User: The target is an autophagy-related protein from Sar: MPSLKDEVSFENRVAETHKIRSKYPNRIPVVCERANRSNLPIIEKKKFLVPMNMLVGEFKFILHQHINQSAYGSNMKLFRERTIYLFVNNIVPKTGLLMQDLYEMYKDEDGYLYMEYSCESCLG

The starting binder is a 64-residue minibinder: SFEELRLVYEFARELAKEAGEKIDPWFYYDEKQRRPGALILVAEKQKKYVKKQAKKYDVPVEIP

The predicted pose of the binder on its target:
Amino acid sequence: MPSLKDEVSFENRVAETHKIRSKYPNRIPVVCERANRSNLPIIEKKKFLVPMNMLVGEFKFILHQHINQSAYGSNMKLFRERTIYLFVNNIVPKTGLLMQDLYEMYKDEDGYLYMEYSCESCLG
Amino acid sequence: SFEELRLVYEFARELAKEAGEKIDPWFYYDEKQRRPGALILVAEKQKKYVKKQAKKYDVPVEIP
Repeated sequence: MPSLKDEVSFENRVAETHKIRSKYPNRIPVVCERANRSNLPIIEKKKFLVPMNMLVGEFKFILHQHINQSAYGSNMKLFRERTIYLFVNNIVPKTGLLMQDLYEMYKDEDGYLYMEYSCESCLG
Repeated sequence: SFEELRLVYEFARELAKEAGEKIDPWFYYDEKQRRPGALILVAEKQKKYVKKQAKKYDVPVEIP
């Protein structure tokens, strides 16, 4: 599955994040994509606009719901029980951090915060 | 809820069918309605269409 960086030019990604941050300064633009090694479903909606004061743990819960929704019509019960790990810059962020903290620490040059999800505790 | 999130996904799928994959909504939580919704960046001429479809699917929509 092509990533956002494969589908959209750097200049267009910068333009999009600049517009979104200008109109919603208390929100964080996040792209969350499946790690290559994971067997979890690919989520259909990978772009999220999250409140800056959302905890990382809260975002993980929301993402889990999205993964289950993308598996609609399959074994939702099984996916609901799978452990999901989130990664930013190949690190599992602490669930007690704010999304704004991650944004300031790890935002990309294009203005997005890129995260990956996997059923594995490490990327490799 | 899961059912409310399903509506957002159904709305997004229908938009993709009609306009192709050019429309890639953002997920956000609509604090006024306390439910998941979509944020959509579209040209001014498309705003009425998107709002009409969002109402049809009972999905909160934000068009900046």

Where do they meet?

Advisor: The binder's first strand pairs with the target strand running from Lys47 to Leu49, while its first helix lies against target Gln65, His66, Asn68 and Gln69. Every structure and outcome here is a computer prediction, not a laboratory measurement.

User: What happens on swapping binder tryptophan 26 to phenylalanine and phenylalanine 27 to histidine?

Advisor: Both sit in the first strand. Trp26 nestles among target residues including Ile20, Lys47, Phe48 and Leu49, and Phe27 touches target Phe48, Ile62 and His66. The variant underperforms in silico and is dropped. It cannot be placed reliably, and neither swap can be blamed alone.

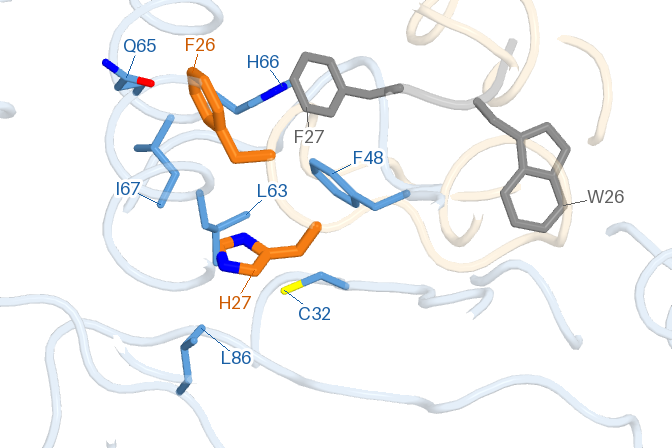
Tryptophan 26 to phenylalanine and phenylalanine 27 to histidine are overlaid on the earlier pose, with old side chains gray, new ones orange and target residues, including Phe48 and His66, blue. The close-ups each come from a single predicted structure, whose polar contacts are dashed; the text counts only contacts that most of the models share.

User: And leucine 41 to tyrosine?

Advisor: This loop leucine rests against target Ile20. The swap is predicted to be harmless, but the start remains the current lead. Tyrosine reaches target Lys19 as well as Ile20, apparently adding little.

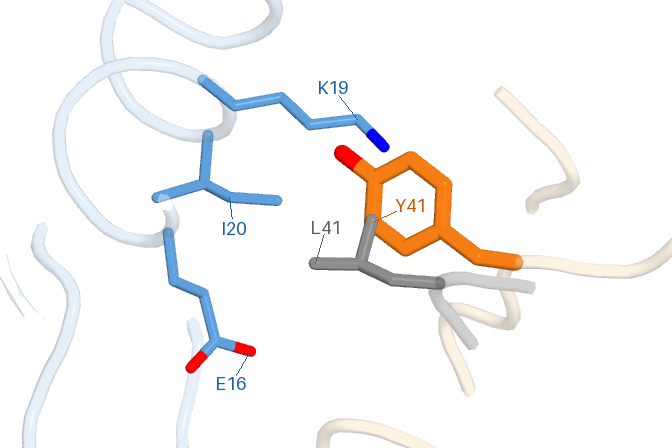
Leucine 41 to tyrosine is shown beside target Glu16, Lys19 and Ile20.

User: What about glutamate 31 to phenylalanine?

Advisor: Binder Glu31, in a loop, only grazes target Arg27 and Pro51. The variant ties in silico and is set aside. The ring settles against Pro51, while binder Trp26 loses target Ile20, possibly an even trade.

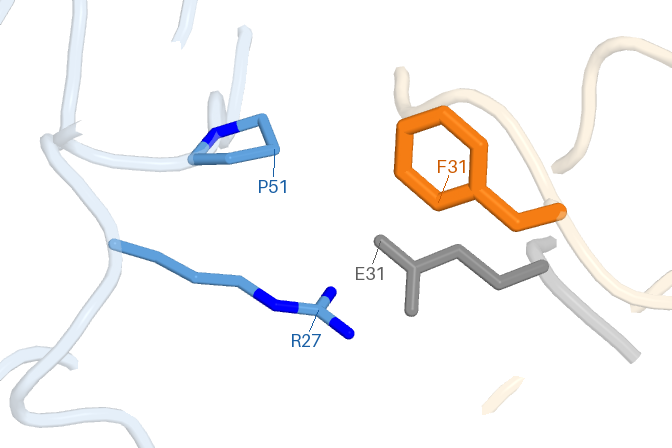
Glutamate 31 to phenylalanine appears with target Arg27 and Pro51.

User: How does phenylalanine 27 to asparagine fare?

Advisor: Besides its ring contacts, binder Phe27 pairs its backbone with target Lys47 and Leu49. This variant outperforms the start in silico and becomes the current lead. Asparagine preserves the pairing and adds side-chain hydrogen bonds to the backbone of target Lys45 and Lys47. Its amide probably secures the strand edge as a hydrocarbon ring cannot.

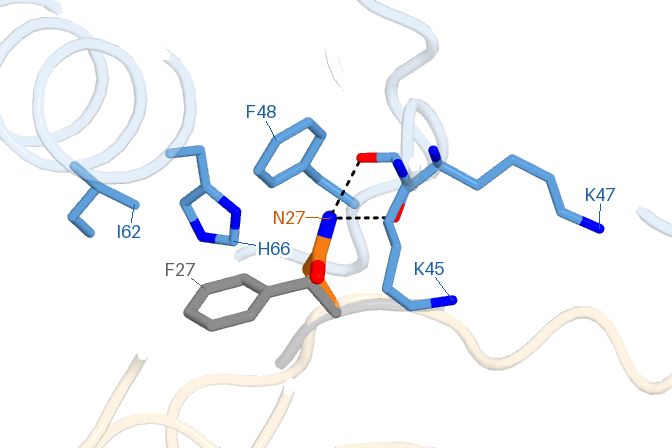
Phenylalanine 27 to asparagine is shown among target Lys45, Lys47, Phe48 and His66.

User: What of leucine 5 to alanine with tyrosine 29 to lysine?

Advisor: Leu5, in the binder's first helix, lies against target Gln65, His66 and Gln69. Tyr29, in its first strand, makes a backbone hydrogen bond to target Arg27. The pair is predicted to be very harmful and is discarded. No dependable placement emerges; lost helix packing could contribute, but so could the new charge.

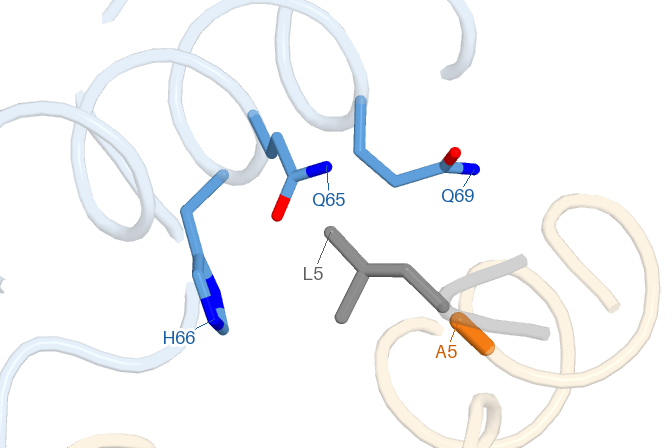
Leucine 5 to alanine is overlaid on the earlier pose near target Gln65, His66 and Gln69.

User: And leucine 41 to lysine?

Advisor: In the current lead, this leucine just brushes target Glu16 and Ile20. The swap is predicted to be helpful and is kept. Lysine lands near the like charge of target Lys19, which does not explain the gain. The benefit may be indirect: binder Trp26 regains target Ile20 and binder Tyr28 hydrogen-bonds to target Arg27, though some helix contacts disappear.

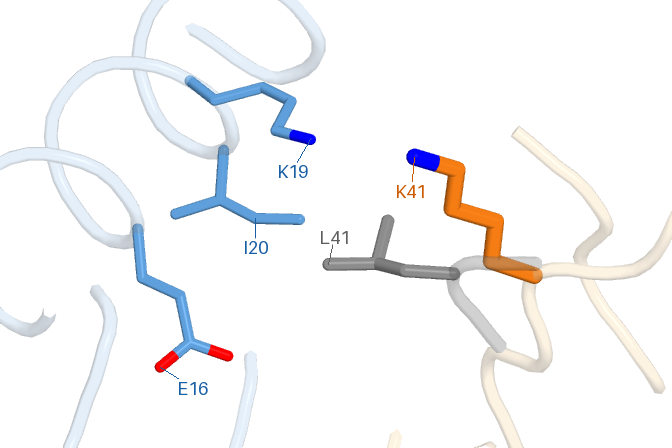
Leucine 41 to lysine appears beside target Glu16, Lys19 and Ile20.

User: What does proline 25 to methionine do?

Advisor: Pro25 opens the binder's first strand and scarcely reaches target Lys45. The variant outperforms in silico, so methionine stays. It lies against Lys45, where its flexible side chain may suit the lysine's hydrocarbon stem.

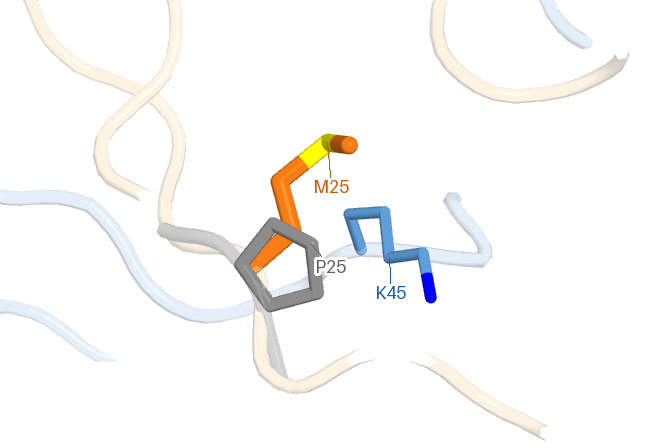
Proline 25 to methionine is shown with target Lys45.

User: How about phenylalanine 2 to methionine plus tryptophan 26 to histidine?

Advisor: Phe2, in the binder's first helix, touches target Asn68 and Gln69, while binder Trp26 fills the pocket around target Phe48 and Leu49. This variant badly underperforms in silico and is rejected. Its position on the target is uncertain. Both swaps shrink a large aromatic side chain, and either could be responsible.

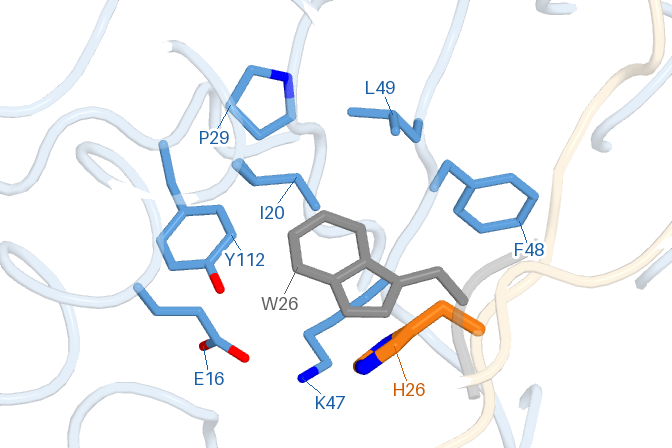
Tryptophan 26 to histidine is overlaid on the earlier pose among target Ile20, Phe48, Leu49 and Tyr112.

User: And glutamate 31 to leucine?

Advisor: Binder Glu31 now forms a salt bridge with target Arg27 and touches Pro51. Leucine is predicted to be very harmful, so glutamate stays. There is no trustworthy complex to inspect. Losing the bridge may matter in this design, but phenylalanine's earlier tolerance argues against a strict need for charge.

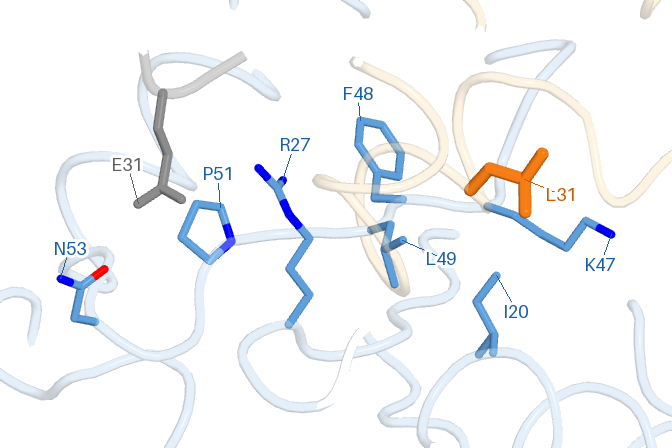
Glutamate 31 to leucine is overlaid on the earlier pose near target Arg27 and Pro51.

User: What about alanine 16 to glutamate?

Advisor: This alanine in the binder's first helix has no consistent target contact. Predicted to be helpful, the swap joins the current lead. The longer, acidic side chain forms a salt bridge with target Lys45, which probably outweighs repulsion from nearby target Glu44.

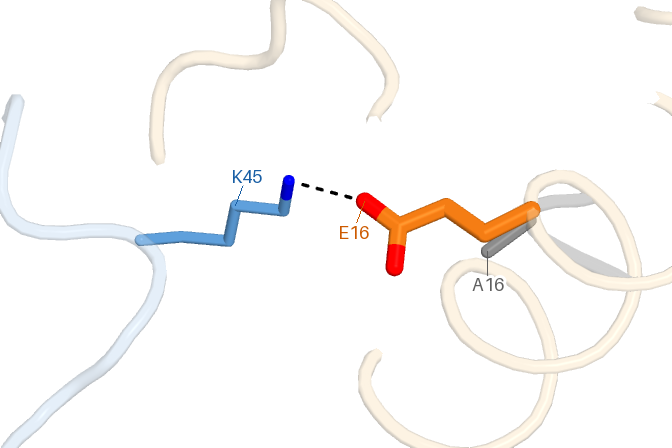
Alanine 16 to glutamate appears with target Lys45.

User: And phenylalanine 2 to glutamate?

Advisor: The binder's ring rests on target Asn68 and Gln69. The variant underperforms by a wide margin in silico and is dropped. It has no reliable placement, plausibly because a carboxylate prefers water and cannot replace the ring's broad packing surface.

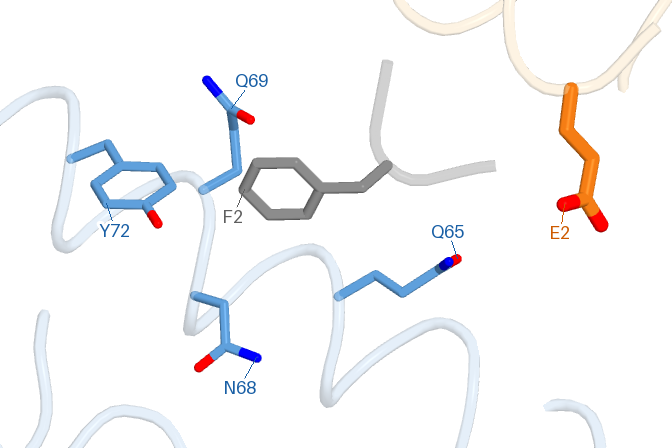
Phenylalanine 2 to glutamate is overlaid on the earlier pose near target Asn68, Gln69 and Tyr72.

User: What comes of alanine 12 to isoleucine with tyrosine 28 to isoleucine?

Advisor: Ala12, in the binder's first helix, makes no lasting contact. Tyr28, in its first strand, hydrogen-bonds to target Arg27 and touches Leu49. Together the swaps outperform the current lead in silico, and both are kept. Ile12 only skims target Lys45, and Ile28 skims Arg27 and Leu49. Target Arg27 switches its salt bridge from binder Glu31 to Glu62. These contacts do not clearly explain the gain, and neither swap earns separate credit.

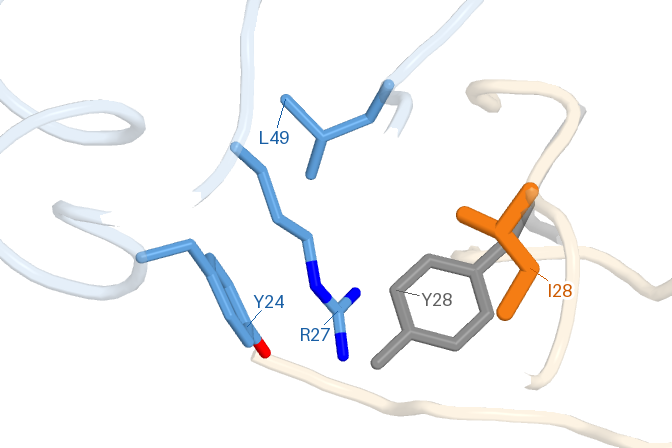
Tyrosine 28 to isoleucine is shown with target Tyr24, Arg27 and Leu49.

User: How does tryptophan 26 to phenylalanine do alone?

Advisor: The tryptophan contacts target Glu16, Ile20, Lys47, Phe48 and Leu49. The swap is predicted to be harmless, though it is not adopted. Phenylalanine trades target Ile20 for Tyr112 and retains the rest, so a smaller hydrophobic ring seems sufficient here.

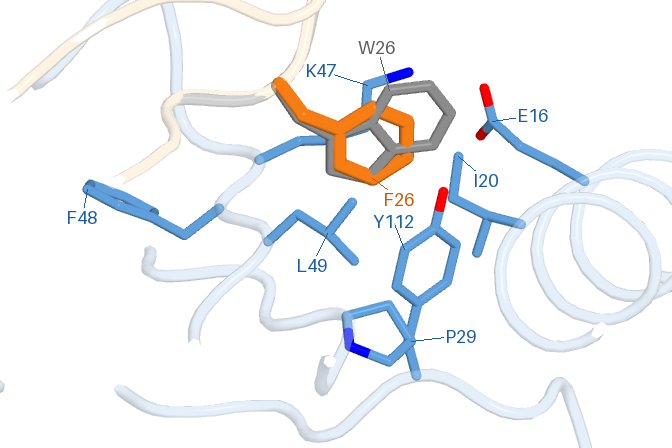
Tryptophan 26 to phenylalanine appears among target Ile20, Phe48, Leu49 and Tyr112.

User: And methionine 25 to tryptophan?

Advisor: Binder Met25 lies along target Lys45. In silico the variant underperforms severely, so methionine remains. Tryptophan still touches Lys45 and makes a backbone hydrogen bond to it, but binder Glu16 and Ile23 lose their bonds to that lysine. Target Glu44 also changes partners, from binder Lys22 to Arg13. The bulky ring probably disturbs this polar network.

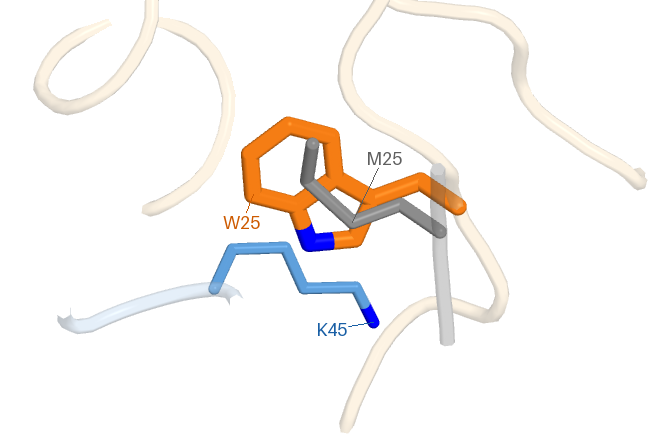
Methionine 25 to tryptophan is shown beside target Lys45.

User: What about proline 64 to leucine?

Advisor: The binder's terminal proline lightly meets target Lys23 and Tyr24. The result is a draw in silico, leaving the current lead unchanged. Leucine reaches target Ile20, but a contact from a potentially mobile chain end may count for little.

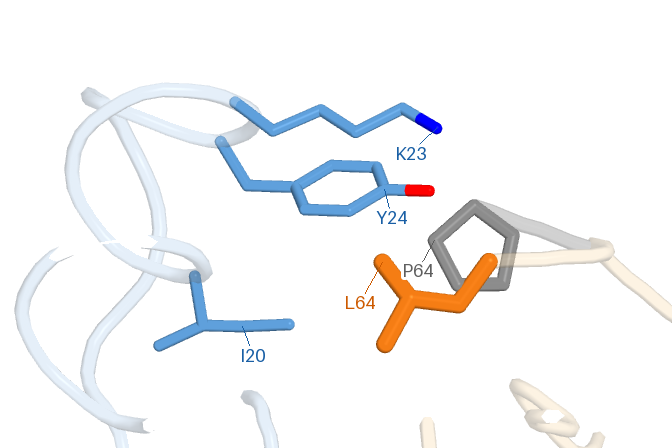
Proline 64 to leucine appears with target Ile20, Lys23 and Tyr24.

User: And leucine 5 to phenylalanine?

Advisor: Binder Leu5 sits against target Gln65, His66 and Gln69. This swap is predicted to be harmless and is not carried forward. The ring exchanges target Gln69 for Ile62, and binder Phe2 gains target Tyr72, but binder Tyr9 loses its hydrogen bond to His66. The changes may cancel.

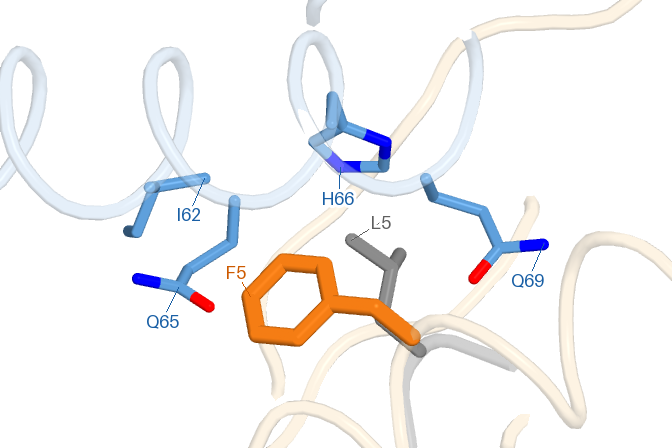
Leucine 5 to phenylalanine is shown among target Ile62, Gln65, His66 and Gln69.

User: Which design comes out best overall?

Advisor: The design carrying Ile12, Glu16, Met25, Asn27, Ile28 and Lys41 far outperforms the start in silico, with a confidently predicted interface.

Its sequence is: SFEELRLVYEFIRELEKEAGEKIDMWNIYDEKQRRPGALIKVAEKQKKYVKKQAKKYDVPVEIP

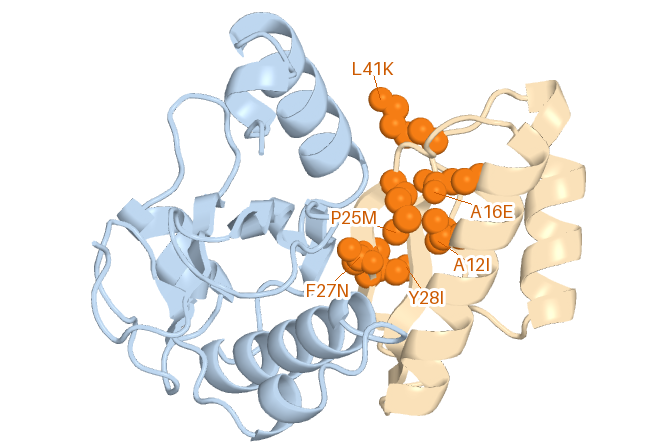
The whole final complex shows the target in pale blue and the binder in pale orange, with side chains that differ from the start as orange spheres.

User: What does this target want from a binder?

Advisor: The predictions favor a strand paired with target Lys47 and Leu49, carrying a hydrophobic aromatic at binder position 26 and an asparagine at 27 to hydrogen-bond with the target backbone. On the binder helix, they favor phenylalanine at 2 and leucine or phenylalanine at 5, covering the target surface from Gln65 to Gln69.

Around target Lys45, they prefer glutamate at binder position 16 and a flexible methionine at 25. Lysine is favored at 41, where it forms a salt bridge with target Glu16 in the final model. The isoleucines at 12 and 28 are supported only as a pair.

The predictions argue against glutamate at 2, tryptophan at 25 and leucine at 31. Histidine at 26 or 27, methionine at 2, alanine at 5 and lysine at 29 also warrant caution, although each appears only alongside another swap.